# Mutating a minibinder against a tetratricopeptide repeat protein

Target, a tetratricopeptide repeat protein from Actinomycetes (possibly one domain of it): MMAEDLTRIYDRATFLFDNKEFVKAAELFAQLAQEEPDHLEVRMWLARAYYHSAQLGRAEEVLEAVVDRWPSEAYAHLLLARTLQRAGRADEGRQHLKIAEAMGLTE

Starting minibinder, 72 residues: MTEIEKLTDEFVAGLSKSKVLDVASARRDSPEAFDRALEAHANRVIKKNGIEPTPENKKEIEKRLKKIFGPQ

Predicted structure:
């Protein structure tokens, strides 16, 4: 995929996200994540889009991979804890919430 | 197409997808972040290709990078 195409998809995905079209944004961010699987920011965009569209199982799967790959990424731990909380499984996210708080994030 | 434009295009074609996405992210962040990202890549184009590091050559490279990565 050419640089112009990747940039265009990124711009469209973030535009959709900003306009709260989270399901559509997730589709494009998933495409970008497939093109570059080891890109933290794109994976976080994808997780956020899944979270805000209530695709909590998909958000959890993405975030578990993120914290495994980047264990010092505080926002991934926080969002994973929030995802599990929304899913009625807050106890499973307790350690992740503690990690995020230790790094200076709350709630 | 100038030689600088050709070398710049070849450099961009060789960028990892991760580096391309980082430039798109910088552009979204601010005009200042975008300008810094393009200048860093222009310097890399100059070094990789042995281009004389004149202000004119750097401006031409940055202009080409803005065409590739800028809003259209």
């Amino acid at each position: 995929m050419m640089a112009e195409d990747l940039t265009r998809i990124y711009d469209r995905a973030t535009f959709l996200f900003d306009n709260k079209e989270f399901v559509k944004a997730a589709e494009l961010f998933a495409q970008l994540a497939q093109e570059e699987p080891d890109h933290l920011e794109v994976r976080m965009w994808l997780a956020r889009a899944y979270y805000h569209s209530a695709q909590l199982g998909r958000a959890e799967e993405v975030l578990e991979a993120v914290v495994d790959r980047w264990p010092s990424e505080a926002y991934a731990h926080l969002l994973l804890a929030r995802t599990l909380q929304r899913a009625g499984r807050a106890d499973e996210g307790r350690q992740h919430l503690k990690i995020a708080e230790a790094m200076g994030l709350t709630e | 197409m100038t030689e600088i434009e050709k070398l710049t295009d070849e450099f961009v074609a060789g960028l990892s997808k991760s580096k391309v996405l980082d430039v798109a992210s910088a552009r979204r962040d601010s005009p200042e972040a975008f300008d810094r990202a393009l200048e860093a890549h222009a310097n890399r184009v100059i070094k990789k290709n042995g281009i004389e590091p004149t202000p004119e050559n750097k401006k031409e490279i940055e202009k080409r990078l803005k065409k590739i990565f800028g809003p259209q």

The site is mostly helical. It mixes nonpolar target residues (Ala3, Leu6, Leu32, Val42) and the rings of Tyr10 and His39 with acidic ones (Asp11, Glu35, Glu36, Glu41). The starting binder meets it mainly through helix 2. Every structure and outcome here is a computational prediction rather than a measurement.

All mutations are in the binder, and each design is compared with its parent sequence, the best design so far.

## Design 1

Is a variant with Ser18 to Arg, Arg27 to His and Arg28 to Gln worth synthesizing for tighter binding?

Result: No, predicted binding is far worse, with no reliable pose. The parent's arginines form salt bridges with target Asp11 and Asp18. Removing both charges may be costly, though the mutations are not separated.

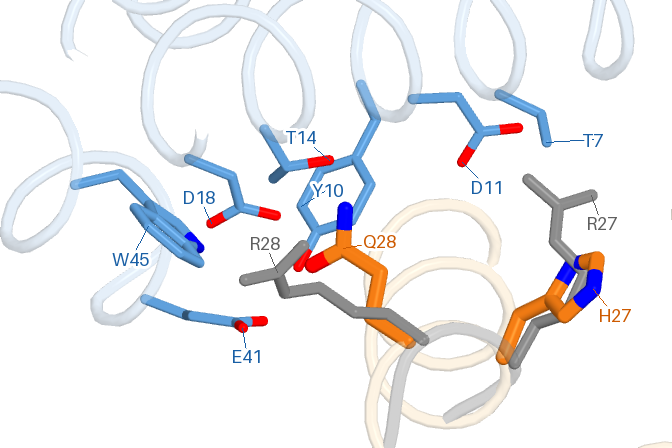
Arg27 to His and Arg28 to Gln are overlaid on the parent pose near target Asp11 and Asp18, with old side chains gray, new ones orange and target residues blue. These views use one predicted model apiece and draw its polar contacts as dashes; the description keeps to bonds found in a majority of the models.

## Design 2

Would you expect Val20 to Trp and Arg28 to Trp to loosen the binder's hold?

Result: Yes, the predicted hold loosens greatly, and placement becomes uncertain. Val20 rests against target Ala3 and Leu6, where tryptophan may not fit, and Trp28 cannot replace the salt bridge to target Asp18.

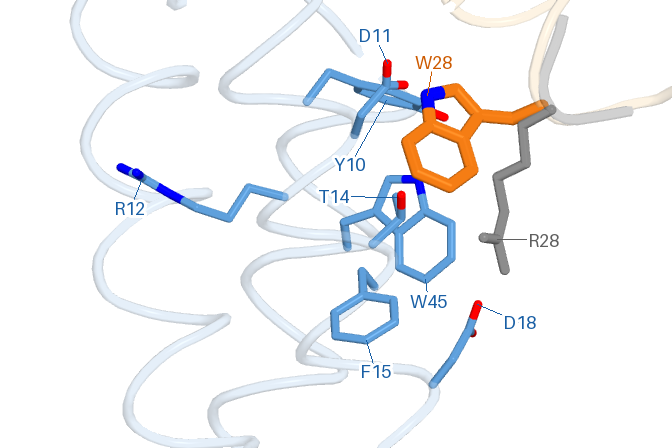
Arg28 to Trp is overlaid on the parent pose near target Thr14, Asp18 and Trp45.

## Design 3

Is predicted binding diminished by Ala24 to Asp?

Result: Yes, sharply, and no dependable complex is modelled. Ala24 lies against target Thr7 and Tyr10, so aspartate probably buries a charge without a partner.

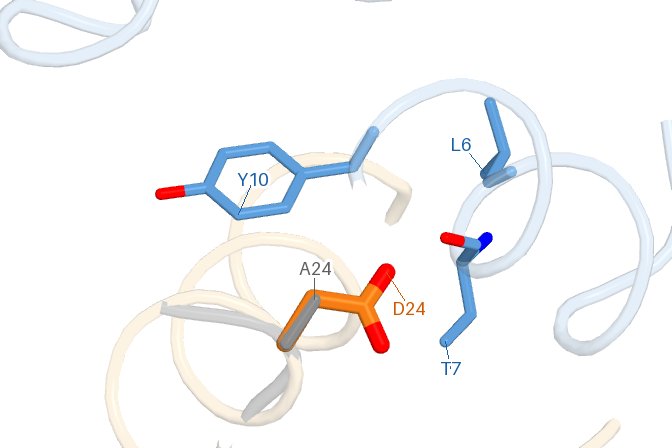
Ala24 to Asp is overlaid on the parent pose beside target Thr7 and Tyr10.

## Design 4

Is Asp22 to Glu with Ser25 to Thr worth making for tighter binding?

Result: No, it is predicted to bind far worse, without a trustworthy pose. Asp22 and Ser25 hydrogen-bond to target His39 and Glu41, respectively. Extra length or branching may upset that geometry.

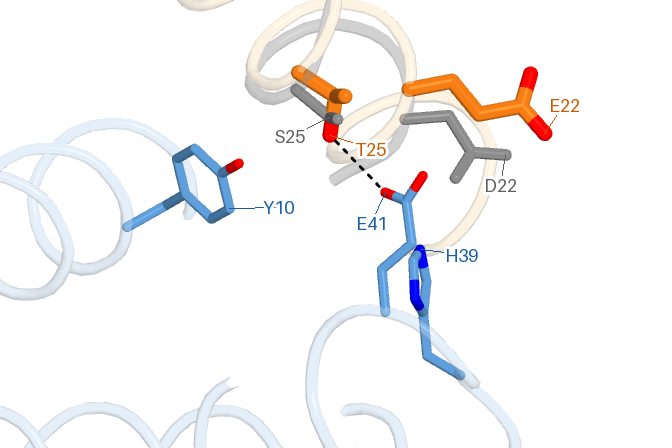
Asp22 to Glu and Ser25 to Thr appear with target His39 and Glu41.

## Design 5

Would you expect Lys17 to Val and Ala24 to Leu to weaken the hold?

Result: No, the modelled hold tightens, making this the parent sequence. Val17 gives up a salt bridge to target Glu35 but packs against target Leu6, Glu35 and Glu36. Leu24 still meets target Thr7 and Tyr10, plausibly burying more nonpolar surface. Binder Leu21 trades target Tyr10 for Val42, and binder Gln72 reaches target Thr7 and Arg8. Either mutation could be responsible.

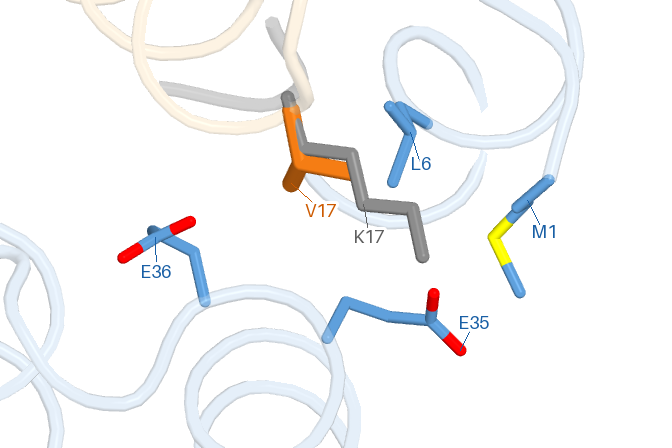
Lys17 to Val appears with target Leu6, Glu35 and Glu36.

## Design 6

Do Ser25 to Asn, Phe69 to Gln and Gln72 to Met diminish predicted binding?

Result: Yes, severely, leaving no convincing modelled complex. Three contact points change together: Ser25 bonds to target Glu41, Phe69 covers target Ala3, and Gln72 touches target Thr7 and Arg8. Losing the nonpolar ring is one possible cause.

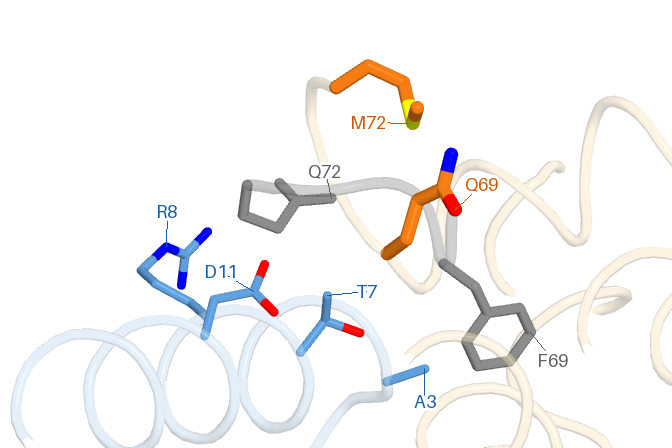
Phe69 to Gln and Gln72 to Met are overlaid on the parent pose near target Ala3, Thr7 and Arg8.

## Design 7

Is the Lys variant at position 27, Arg27 to Lys, worth synthesizing for tighter binding?

Result: Yes, predicted binding improves, and the mutation is kept. Both side chains form a salt bridge with target Asp11, so the contacts do not explain the preference.

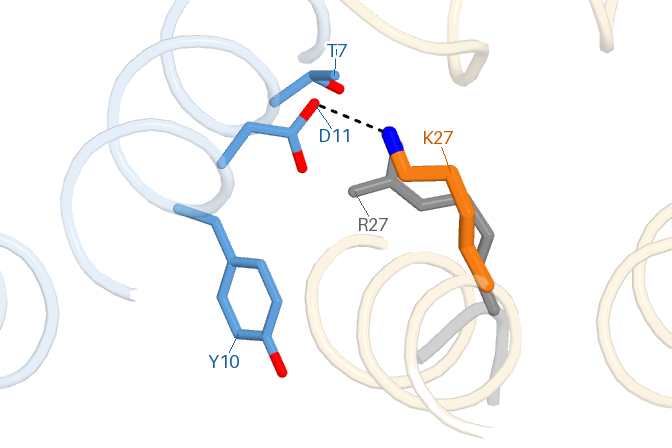
Arg27 to Lys appears with target Thr7, Tyr10 and Asp11.

## Design 8

Would you expect Pro71 to His to loosen the hold?

Result: Yes, the predicted hold loosens. Pro71, in a loop, only grazes target Asp11, and histidine finds no lasting partner. Binder Gln72 loses target Thr7, suggesting that rigid proline helps position the tail.

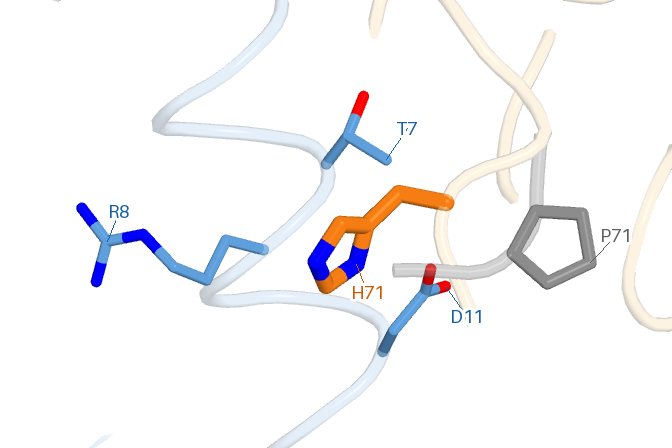
Pro71 to His appears with target Thr7, Arg8 and Asp11.

## Design 9

Is predicted binding diminished by Leu21 to Lys?

Result: Yes, greatly, and the computed pose is unreliable. Leu21 nestles against target His39 and Val42. Despite nearby acids, this spot seems to favor leucine's nonpolar shape over a charge.

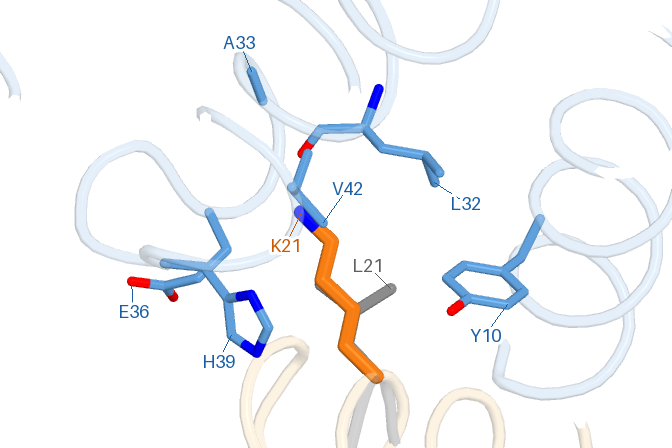
Leu21 to Lys is overlaid on the parent pose near target His39 and Val42.

## Design 10

Is combining Ala13 to Leu, Leu21 to Arg and Lys27 to Arg worthwhile for tighter binding?

Result: No, predicted binding is far worse, with no clear placement. Ala13 has no steady target contact, and Arg27 undoes an improvement. Charge at position 21 is a likely contributor, given Design 9.

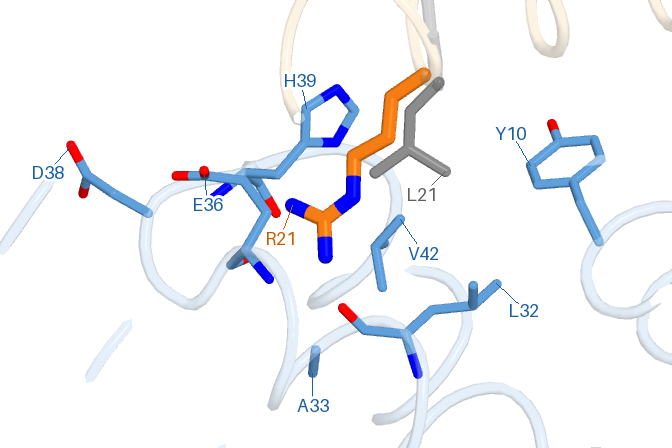
Leu21 to Arg is overlaid on the parent pose near target Glu36, His39 and Val42.

## Design 11

Would you expect Arg28 to His, Asp29 to Ala and Glu39 to Asp to loosen the hold?

Result: No, the predicted hold tightens, and all three carry forward. Arg28 reaches target Thr14, Asp18 and Trp45; His28 instead packs against target Tyr10, Asp11 and Thr14, hydrogen-bonding to the last two. Binder Ser25 switches its hydrogen bond from target Glu41 to Tyr10. Binder positions 29 and 39 lack steady target contacts, so the compact polar ring is a plausible but unproven cause.

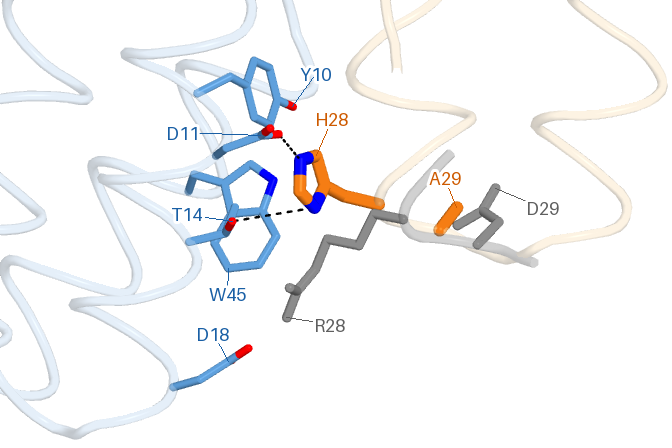
Arg28 to His and Asp29 to Ala appear with target Tyr10, Asp11 and Thr14.

## Design 12

Do Leu21 to Ser and Ser25 to Ile diminish predicted binding?

Result: Yes, computed binding falls steeply. Leu21 touches target Tyr10, Glu36, His39 and Val42, of which the small serine retains only His39. Ile25 packs against target Tyr10, but its side chain cannot hydrogen-bond. New hydrogen bonds elsewhere apparently fail to compensate.

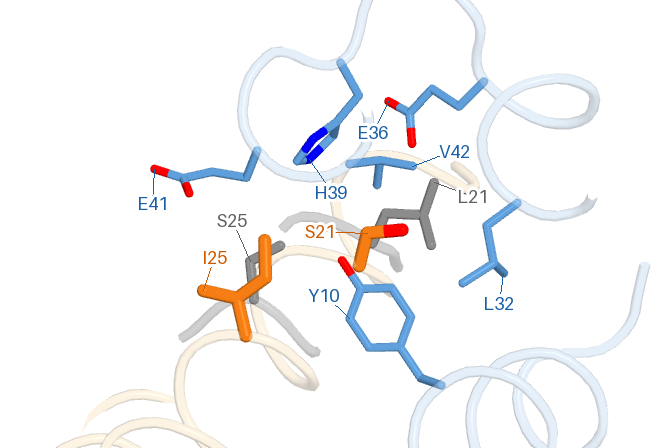
Leu21 to Ser and Ser25 to Ile appear with target Tyr10, His39 and Glu41.

## Design 13

Is a variant with Lys48 to Ala, Arg64 to Gln and Leu65 to Met worth making for tighter binding?

Result: Yes, it is predicted to bind better and becomes the parent sequence. None of these positions, in helices 3 and 4, steadily touches the target before or after. Binder Ile68 gains contact with target Ala3, so helix 4 may settle differently, but the cause is unclear.

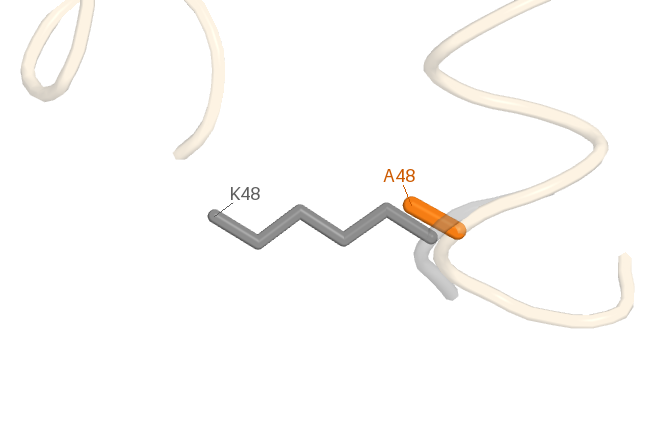
Lys48 to Ala appears with no target residue close enough to draw.

## Design 14

Would you expect Val12 to Ala, Val17 to Leu and Phe69 to Ile to weaken the hold?

Result: Yes, the modelled hold weakens greatly. Positions 12 and 69 leave target Ala3, with Ile69 meeting target Thr7 instead. Leu17 gains target Ala3 and Glu36 but loses Glu35. Binder Asp22 loses its backbone hydrogen bond with target His39, suggesting that helix 2 shifts.

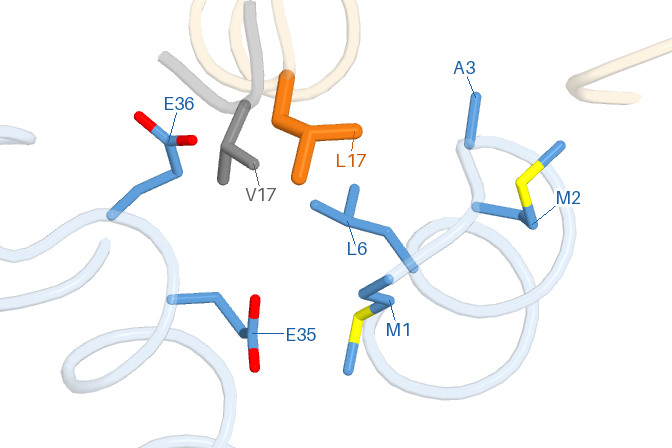
Val17 to Leu appears with target Ala3, Leu6, Glu35 and Glu36.

## Design 15

Is predicted binding diminished by Ser18 to Asp, Leu24 to Gln and Ile68 to Phe?

Result: Yes, drastically, and no credible pose is computed. Asp18 may repel target Glu36, Gln24 brings polarity to leucine's contact with target Leu6, Thr7 and Tyr10, and Phe68 may crowd target Ala3 and Glu4.

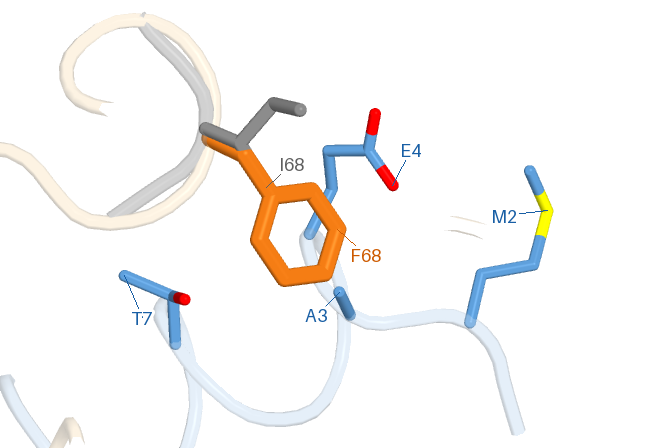
Ile68 to Phe is overlaid on the parent pose near target Ala3, Glu4 and Thr7.

## Design 16

Is Phe69 to Trp worth synthesizing for tighter binding?

Result: No, predicted binding is far worse. Phenylalanine packs against target Ala3, whereas tryptophan only brushes target Ala3 and Thr7. Binder Leu21 loses its packing with target Tyr10 and binder Ser25 its hydrogen bond there, so the larger ring may unseat helix 2.

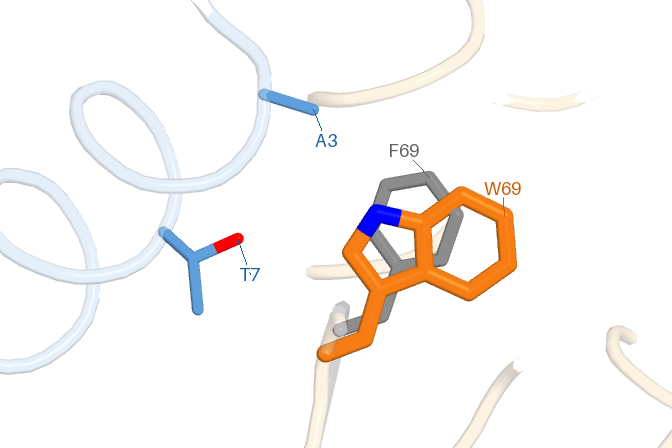
Phe69 to Trp appears with target Ala3 and Thr7.

## Design 17

Would you expect Leu24 to Phe to loosen the hold?

Result: Yes, the predicted hold is much looser, and placement is uncertain. Leucine fits against target Leu6, Thr7 and Tyr10, where a rigid aromatic ring is probably too bulky.

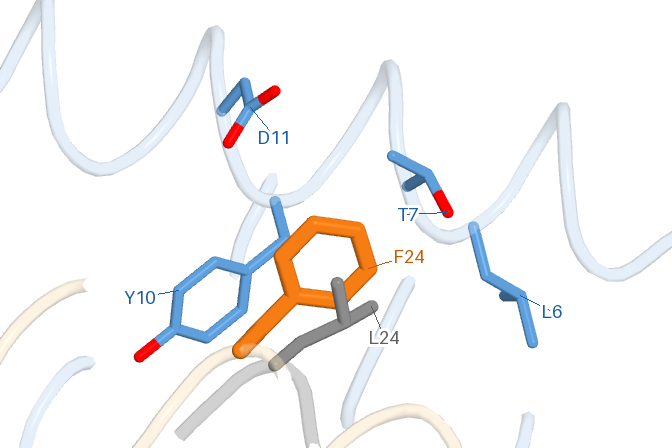
Leu24 to Phe is overlaid on the parent pose near target Leu6, Thr7 and Tyr10.

## Design 18

Do Leu21 to Thr and His28 to Met diminish predicted binding?

Result: Yes, heavily, with no dependable modelled pose. Threonine probably cannot span leucine's contacts from target Tyr10 to Val42, and methionine cannot reproduce histidine's hydrogen bonds to target Asp11 and Thr14.

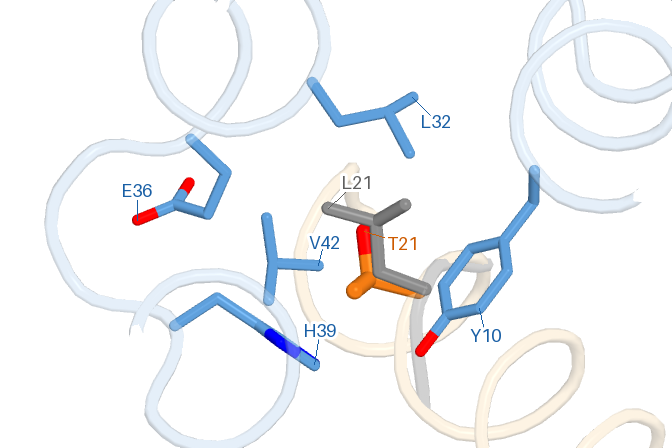
Leu21 to Thr is overlaid on the parent pose near target Tyr10, His39 and Val42.

## Design 19

Is combining Val20 to Leu, Leu21 to Phe and Leu24 to Val worthwhile for tighter binding?

Result: No, it is predicted to bind far worse, without a reliable pose. These positions cover target Ala3, Leu6, Tyr10 and Val42, among others. All remain nonpolar, which suggests that shape matters too.

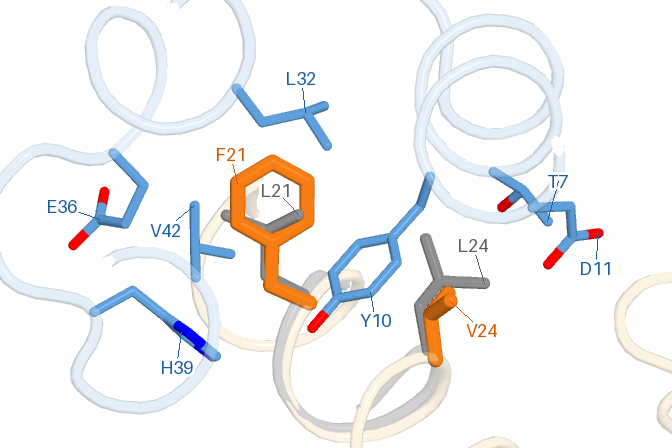
Leu21 to Phe and Leu24 to Val appear with target Thr7, Tyr10 and Val42.

## What this target wants

Design 13 is the best overall and is predicted to bind far better than the start. It carries the mutations from Designs 5, 7, 11 and 13.

Final sequence: MTEIEKLTDEFVAGLSVSKVLDVLSAKHASPEAFDRALDAHANRVIKANGIEPTPENKKEIEKQMKKIFGPQ

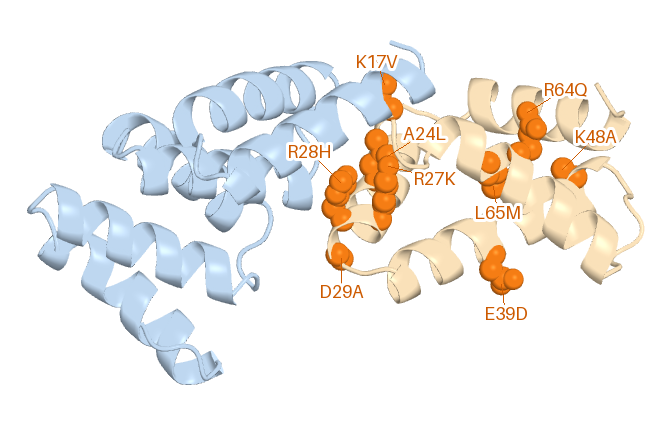
The final complex shows the target in pale blue, the binder in pale orange and the mutated side chains as orange spheres.

The predictions favor closely fitted aliphatic side chains on binder helix 2: Val17 and Val20 against target Leu6, Leu21 among target Tyr10, His39 and Val42, and Leu24 against target Leu6, Thr7 and Tyr10. Polar residues border them, with binder Asp22 bonding to target His39, Ser25 to target Tyr10, Lys27 to target Asp11, and His28 to target Asp11 and Thr14. Binder Ile68 and Phe69 cover target Ala3 from helix 4.

Single mutations argue against lysine at binder position 21, aspartate or phenylalanine at 24, tryptophan at 69 and histidine at 71. More broadly, the predictions favor keeping charge and excess bulk out of the nonpolar center while preserving the polar contacts around it.